The target was a PqqD family protein from Thermococcus, possibly just one domain of it.

Target sequence: MEESLLFSPFYKPKIKPLHIISYSDYALCYDYSTGRIFTVNKMGELVLKYSNGSLTIKEIANYVKKDIDEEIDIEIITKDILEFIKHLSKLGLLQNDKEACE

Starting nanobody (VHH), numbered sequentially along the chain: EVQLVESGGGLVQPGGSLRLSCAASGRTFSIYDMGWFRQAPGKGRELVASISGSGRRTYYPDSVEGRFTISRDNAKRMVYLQMNSLRAEDTAVYYCAASMVGSRPDDYNYWGQGTQVTVSS

This is the structural model for those sequences.
């Protein structure tokens, strides 16, 4: 059920509350609910910060596109961000959405 | 989907050098940290080099530091591993891998098929 909602163009991911400490090329993240510590790279940090429940995956991908020098189709970046969000879901880092739980 | 294709493996004498290449296609390149891993017979995969998406930050374990150098060319969508002063214990299949979550080897989501490096006299 949750994975089928991740394919929806209307899905707006929201991460759980995390403590995020930014460095020059990566961010250190602490998940208060599990005590897990992990890192993400700068693009992963950007995606985490925009995963606030207000933006679709395509909208997040547009922000990522502005920050990279690569000439690449927005549809391809959107797939990259979707796959990252799926990974975050497997790590238990997404906040439950009532639509995601239906 | 990211496709990662390694090349440059082969047979080399101890003390010799090889340069591995990894060509990336099918996905955005500059958003990923890239890593080289190796797997020797009977052992698990181990990280031997990683490089941030920007190319500014690299990491090497003690076993290869000073001998191996990772680099990337984002315009060409390539990652390289220069391996110098090769030893018999460097014999392994070498894999290119990509991730945006970089705290552990298990966090790499995309992998190439591998290229064999054999160091033998």
């Amino acid at each position: 059920m949750e994975e089928s909602l991740l394919f929806s163009p209307f899905y707006k991911p929201k991460i759980k509350p995390l403590h995020i400490i930014s460095y020059s090329d990566y961010a250190l993240c602490y998940d208060y609910s599990t005590g897990r510590i992990f890192t993400v790279n700068k693009m992963g940090e950007l995606v985490l910060k925009y995963s606030n429940g207000s933006l679709t995956i395509k909208e997040i991908a547009n922000y990522v596109k502005k920050d990279i020098d690569e000439e690449i189709d927005i549809e391809i970046i959107t797939k990259d961000i979707l796959e990252f969000i799926k990974h975050l879901s497997k790590l238990g880092l997404l906040q439950n959405d009532k639509e995601a739980c239906e | 989907e990211v496709q990662l294709v390694e090349s440059g493996g082969g047979l080399v004498q101890p003390g010799g050098s090889l340069r591995l290449s990894c060509a990336a296609s099918g996905r955005t390149f500059s958003i990923y940290d890239m890593g080289w891993f190796r797997q020797a017979p009977g052992k698990g995969r181990e990280l031997v080099a990683s490089i941030s998406g920007s190319g500014r930050r690299t990491y090497y374990p003690d076993s290869v530091e000073g001998r191996f150098t990772i680099s990337r060319d984002n315009a060409k969508r390539m990652v390289y591993l220069q391996m110098n002063s090769l030893r018999a214990e460097d014999t392994a299949v070498y894999y290119c891998a990509a991730s945006m979550v970089g705290s552990r080897p298990d966090d790499y989501n995309y992998w190439g098929q591998g290229t064999q490096v054999t160091v033998s006299s």

All structures and binding outcomes here were computed, and none came from an experiment.

Step 1 made the edits F29N and R104Y, and binding to the target was predicted to be severely impaired. In the parent sequence, F29 in CDR1 hydrogen-bonded to target E70 through its backbone, while R104 in CDR3 sat near the like-charged target R36. Removing that repulsion might sound helpful, but the variant could not be placed reliably on the target, and neither edit could be blamed individually.

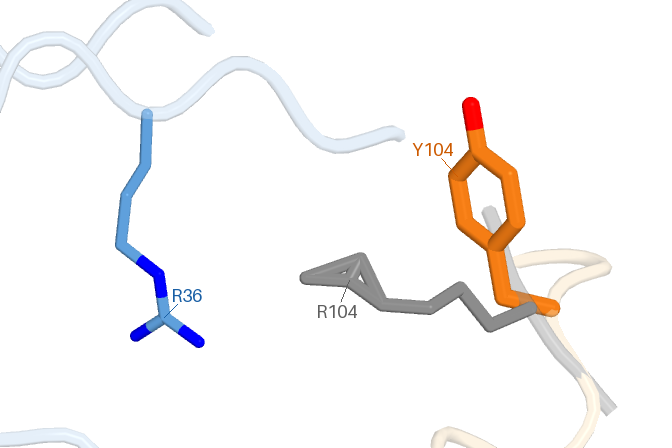
R104Y beside target R36, with the old side chain gray, the new one orange and target residues blue. Each close-up shows one of several predicted models, with close polar atoms joined by dashes; a bond that most other predictions lack is treated as absent in the text.

Step 2 paired D33L with R56N, and there was reason to expect much weaker binding. D33 in CDR1 had rested against target N41 and hydrogen-bonded to it, whereas R56 in CDR2 only grazed target D25. A leucine side chain cannot form that hydrogen bond, which may have mattered, although no dependable model of the complex emerged.

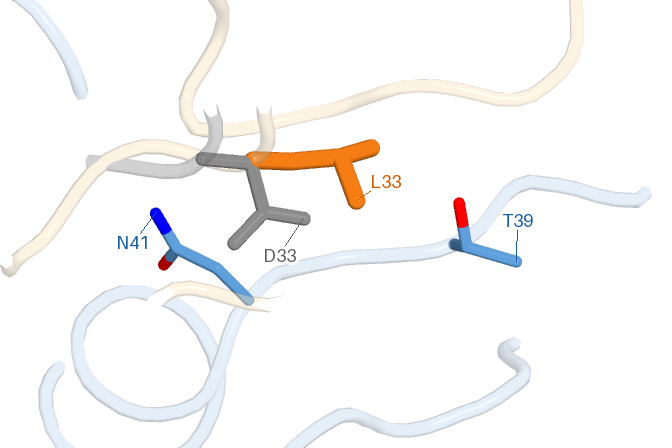
D33L with target T39 and N41.

Step 3 introduced R56M and M100L, under which interaction with the target was predicted to be disfavoured. Position 56 still only brushed target D25. M100 in CDR3 had lain against target N41, M43 and F84 and shared a backbone hydrogen bond with N41, but leucine kept only M43. Binder I31 and Y32 also lost their packing against target D80, and R57 against target D25. Branched leucine may have fitted less well than flexible methionine, though it was not tested alone.

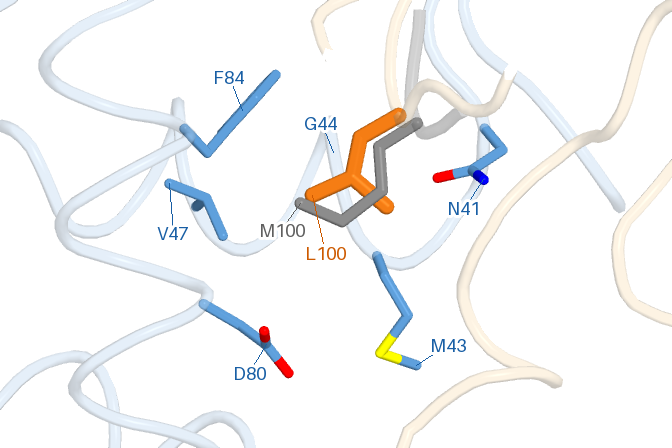
M100L among target N41, M43, G44, V47, D80 and F84.

Step 4 combined T28L and R56K, and predicted binding was badly impaired. T28 in CDR1 had touched target I72 and hydrogen-bonded to target D80 through both backbone and side chain, while R56 was peripheral. Losing the threonine hydroxyl was a plausible cause, but the variant's placement was too uncertain to check.

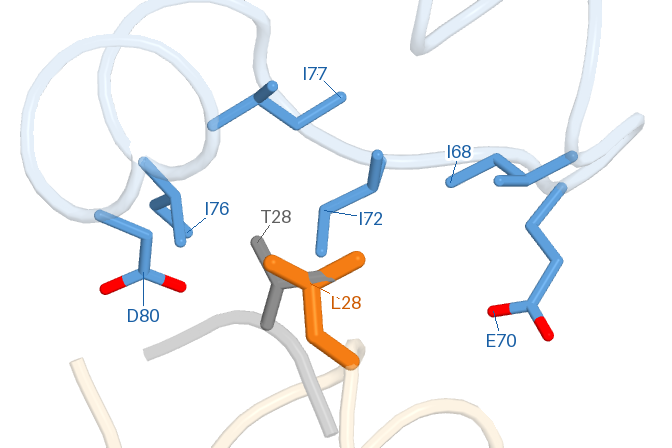
T28L near target I68, E70, I72, I76, I77 and D80.

Step 5 was S103Q alone, which was expected to make binding neither stronger nor weaker. This CDR3 serine had leaned against target F38, and glutamine found no stable partner. The serine's contact therefore seemed dispensable, and the parent sequence was kept.

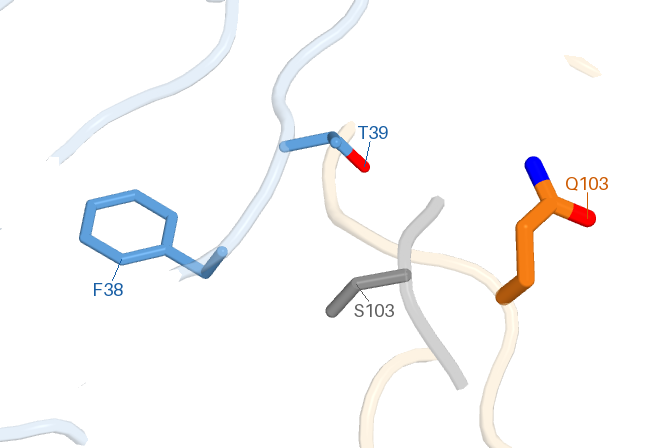
S103Q beside target F38 and T39.

Step 6 made S103A and R104N, and the modelled interaction was strongly disfavoured. These edits replaced the serine next to target F38 and the arginine near target R36, leaving no trustworthy binding arrangement. Both variants lacking R104 had now fared badly, hinting at a role its contacts did not reveal, but each carried a second edit.

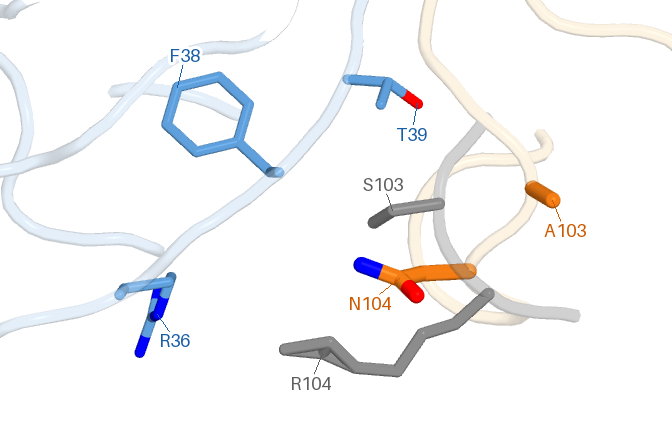
S103A and R104N with target R36, F38 and T39.

Step 7 brought together D33L and M100P, and computed binding was heavily impaired. Both original residues had hydrogen-bonded to target N41, D33 by its side chain and M100 by its backbone. Leucine has no polar side-chain group, and proline lacks a backbone NH and restricts the loop. Either could explain why the variant had no reliable position on the target.

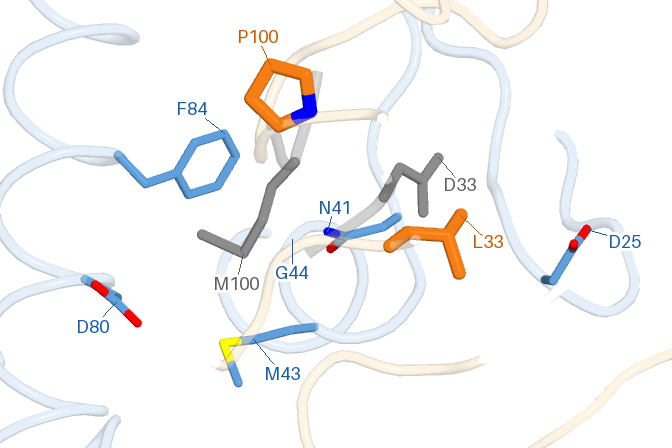
M100P and D33L near target D25, N41, M43, G44, D80 and F84.

Step 8 was the single edit R27H, and there was reason to expect stronger binding. The CDR1 arginine had formed a salt bridge with target D80, while histidine only skimmed target E70, I72, I76 and D80. However, binder T28 and I31 now reached target I68, and binder R57 gained a salt bridge with target D25. The shorter side chain may have let the loops settle better, outweighing the lost charge pair. This variant became the parent sequence.

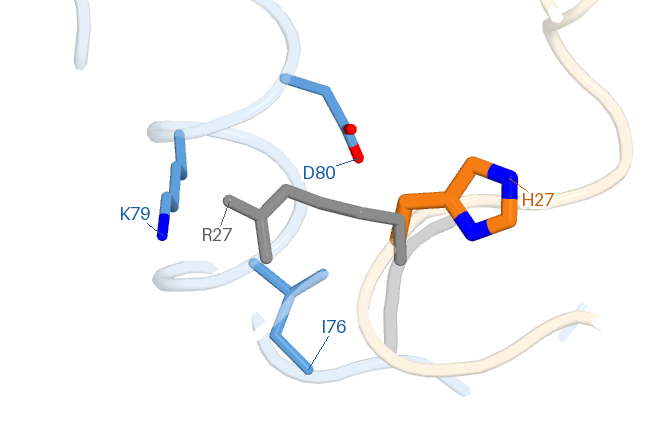
R27H with target I76, K79 and D80.

Step 9 tested D33N, under which the predicted interaction was strongly disfavoured. Asparagine still hydrogen-bonded to target N41, though it no longer packed against it. So small a contact change hardly explained the size of the loss. Since asparagine is close to aspartate in shape, the result suggested that the carboxylate itself mattered, which also fitted the D33L variants.

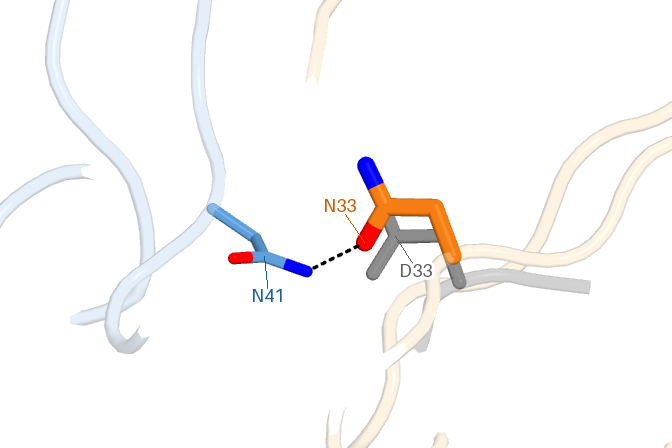
D33N beside target N41.

Step 10 applied H27R and T28S, and binding was predicted to be impaired. Arginine recovered its salt bridge with target D80. Serine kept the hydrogen bonds to D80 but, lacking threonine's methyl group, lost contact with target I68 and I72. That packing may have been useful, although undoing step 8 could have accounted for the decline by itself.

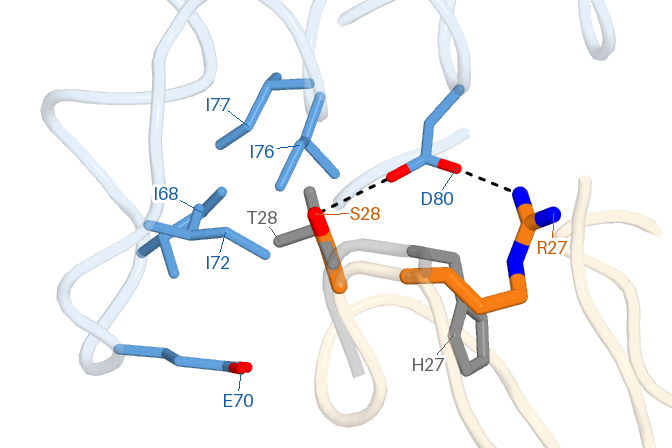
T28S and H27R near target I68, E70, I72, I76, I77 and D80.

Step 11 made S54V and N109R, and there was reason to expect about the same binding. In CDR2, S54 had been on the fringe of target D25, and valine made no lasting contact. In CDR3, N109 had only grazed target E83 and H87, and arginine formed a salt bridge with E83, while binder Y110 lost its packing there. The new charge pair brought no net benefit in this combination, so neither edit was kept.

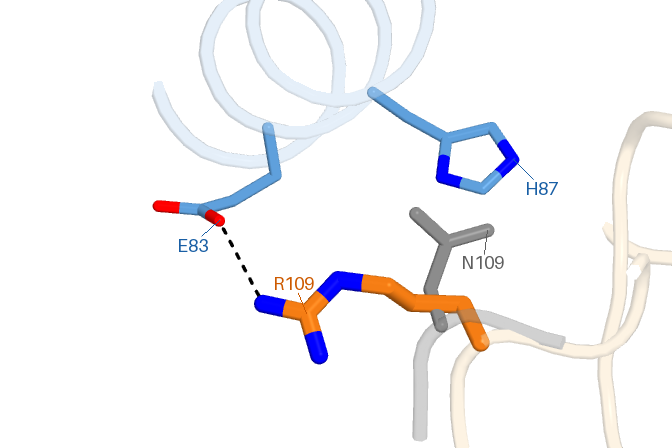
N109R with target E83 and H87.

Step 12 combined R57Q and N109L, and the modelled interaction was favoured. R57 in CDR2 had made a salt bridge with target D25, hydrogen-bonded to its backbone and lain against target Y26. Glutamine touched and hydrogen-bonded to D25 only. Leucine at 109 turned glancing contacts with target E83 and H87 into proper packing, although binder V101 lost H87 and Y110 lost E83. Better nonpolar coverage of this target helix may have helped, but the edits were not separated. Both entered the parent sequence.

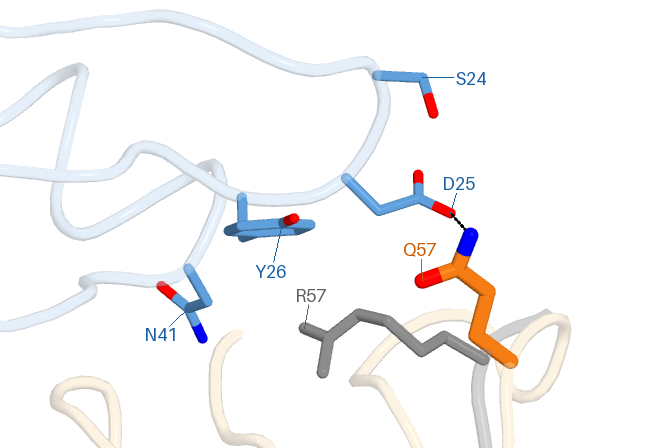
R57Q near target S24, D25, Y26 and N41.

Step 13 made Q57R and V101I, and predicted binding was improved. Arginine regained its contacts with target D25 and Y26, and binder R56 also formed a salt bridge with D25. In CDR3, valine had touched only target F84, whereas isoleucine reached F38, V40, F84 and L91. Its extra carbon appeared to fill this hydrophobic pocket between strand and helix more fully, though the restored arginine could also have contributed. Both edits were carried forward.

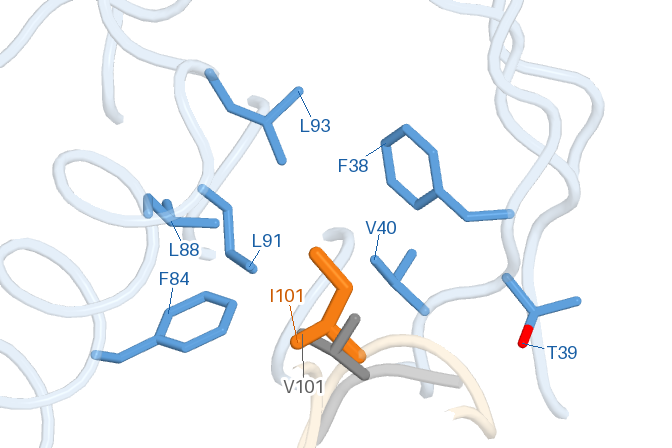
V101I among target F38, T39, V40, F84, L88, L91 and L93.

Step 14 introduced S30H and Y32R in CDR1, and there was reason to expect far weaker binding. Histidine lay against target E70 and I72 and kept a side-chain hydrogen bond to E70, but lost the backbone one. Arginine replaced tyrosine's hydrogen bond and packing at target D80 with a salt bridge. Binder T28 lost target I68 and its backbone bond to D80, and I31 also came away from D80. New contacts, including a salt bridge from binder E1 to target K79, apparently could not compensate for the disturbed loop.

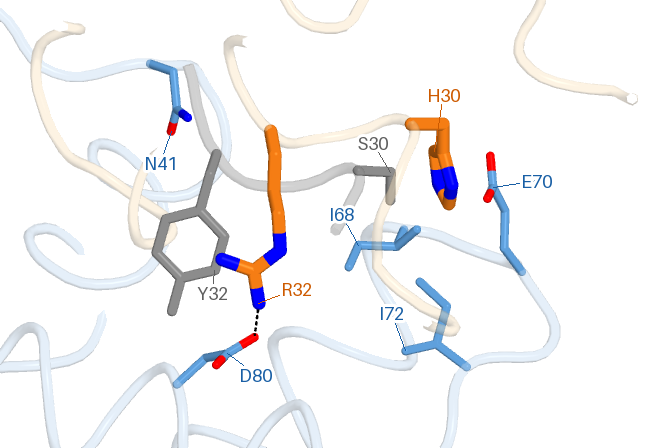
S30H and Y32R near target N41, I68, E70, I72 and D80.

Step 15 paired H27Y with T28L, and the computed interaction was sharply disfavoured. Tyrosine settled against target I76, and leucine added target I77 to the I68 and I72 contacts, but the hydrogen bonds from position 28 to target D80 vanished. Binder S30 lost its backbone bond to target E70, and I31 and Y32 lost their packing against D80. Despite CDR3 gaining contacts with target F38 and T39, extra hydrophobic bulk seemed a poor trade for CDR1's polar anchoring.

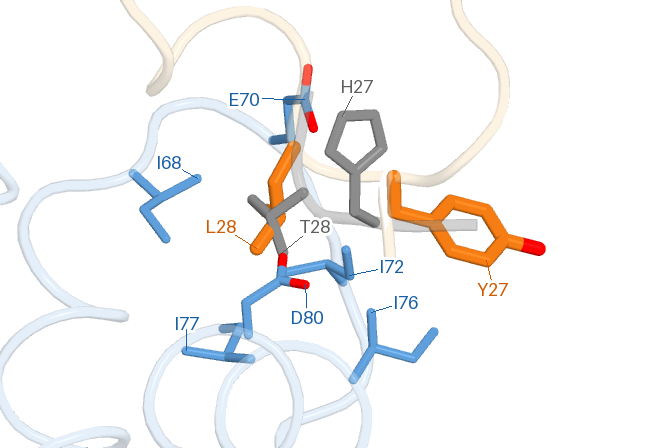
T28L and H27Y near target I68, E70, I72, I76, I77 and D80.

Step 16 was D106L alone, and binding was predicted to be roughly preserved. Aspartate and leucine alike only brushed target H87 and L91, so this CDR3 position probably lay too far out for hydrophobicity to help. The salt bridge between binder R56 and target D25 disappeared at little apparent cost. The parent sequence stayed unchanged.

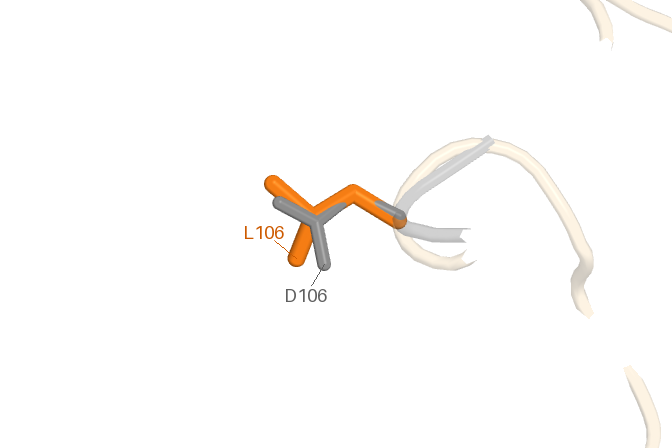
D106L, with no target residue close enough to be drawn.

Step 17 made S30D and R57K, and there was reason to expect much weaker binding. Serine's hydrogen bonds to target E70 gave way to a negative charge beside that glutamate. Lysine still touched target D25 but lost arginine's salt bridge, its hydrogen bond and its contact with target Y26. Binder S103 gained contacts with target F38 and T39. Repulsion at position 30 was a reasonable suspect, since R57 had been replaced in the improved step 12 variant, but neither edit was isolated.

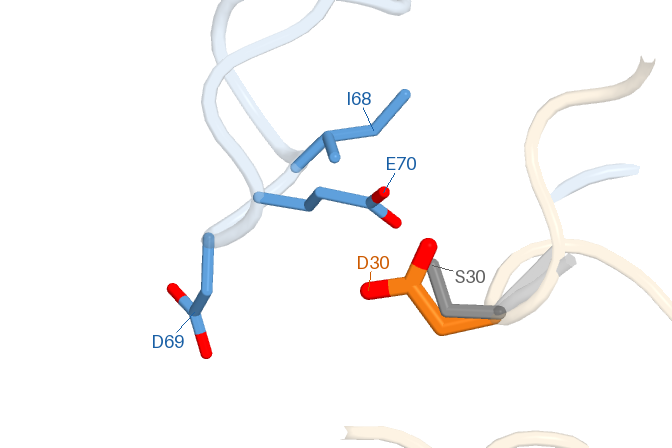
S30D beside target I68, D69 and E70.

Step 18 combined Y32Q and I101V, under which the predicted interaction was strongly disfavoured. Glutamine kept a hydrogen bond to target D80, but both it and binder I31 lost their packing there. Valine touched target F84 and H87 while giving up F38, V40 and L91, and binder M100 lost target G44. Binder Y110 gained a hydrogen bond to D80, and D107 switched from a backbone to a side-chain bond with H87. The likeliest reading was that the smaller side chains together left the interface underfilled.

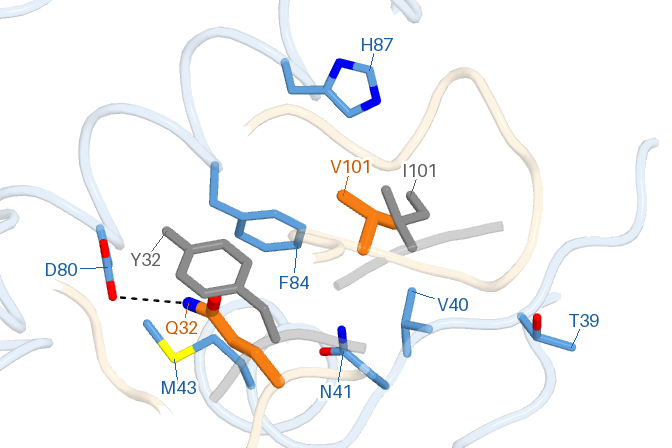
I101V and Y32Q near target T39, V40, N41, M43, D80, F84 and H87.

Step 19 applied D33I and I101P, and modelled binding was severely impaired. The edits removed the aspartate that bonded to target N41 and the isoleucine in the hydrophobic pocket. Proline might also have distorted the neighbouring backbone, where binder M100 and G102 paired with target N41 and T39, but the complex was too uncertain to show this.

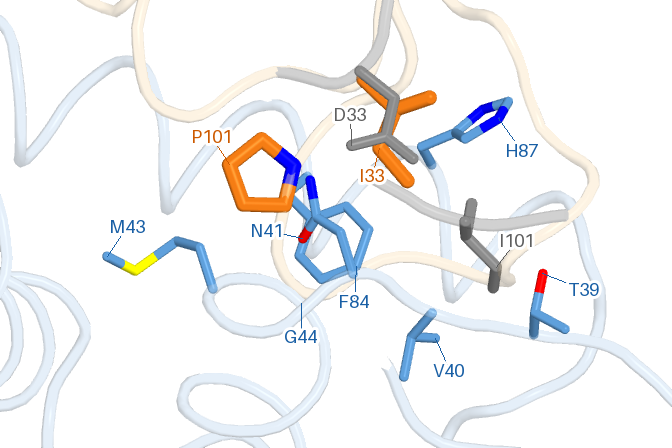
I101P and D33I, laid onto the earlier design's pose, near target T39, V40, N41, M43, G44, F84 and H87.

The best design overall came from step 13 and differed from the start by R27H, V101I and N109L. It was predicted to bind far better than the starting nanobody, with a confidently modelled interface.

Final sequence: EVQLVESGGGLVQPGGSLRLSCAASGHTFSIYDMGWFRQAPGKGRELVASISGSGRRTYYPDSVEGRFTISRDNAKRMVYLQMNSLRAEDTAVYYCAASMIGSRPDDYLYWGQGTQVTVSS

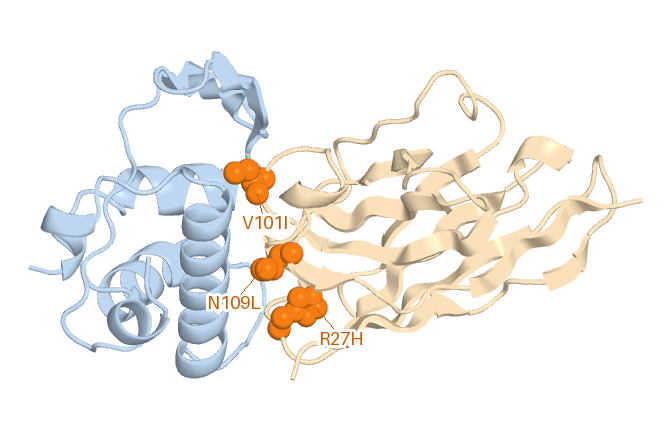
The final complex, with the target pale blue, the binder pale orange and side chains that differ from the start as orange spheres.

For this target, the predictions favoured a closely fitted CDR1 that kept its hydrogen bonds. That meant small hydroxyl side chains at binder T28 and S30, facing target D80 and E70, with I31 against target M43 and I68, and aromatic Y32 against D80. Aspartate at binder position 33, beside target N41, was among the clearest preferences, as even asparagine fared badly. At position 27, histidine was preferred to arginine.

In CDR3, the favoured design used hydrophobic side chains: M100 against target M43 and F84, I101 in the pocket of target F38, V40, F84 and L91, and L109 over target E83 and H87. Backbone hydrogen bonds to target T39 and N41 held the loop alongside the strand, and CDR2 placed R57 against target D25 and Y26. Evidence for these individual choices was softer because it came from paired edits. Binder positions 103 and 106 each tolerated a substitution.

The predictions argued against bulky replacements at binder 28 or 30, an acid facing target E70, proline at 100 or 101 and, tentatively, removing R104. They also gave little reason to chase salt bridges with target D80 or E83, particularly at the expense of existing packing and hydrogen bonds.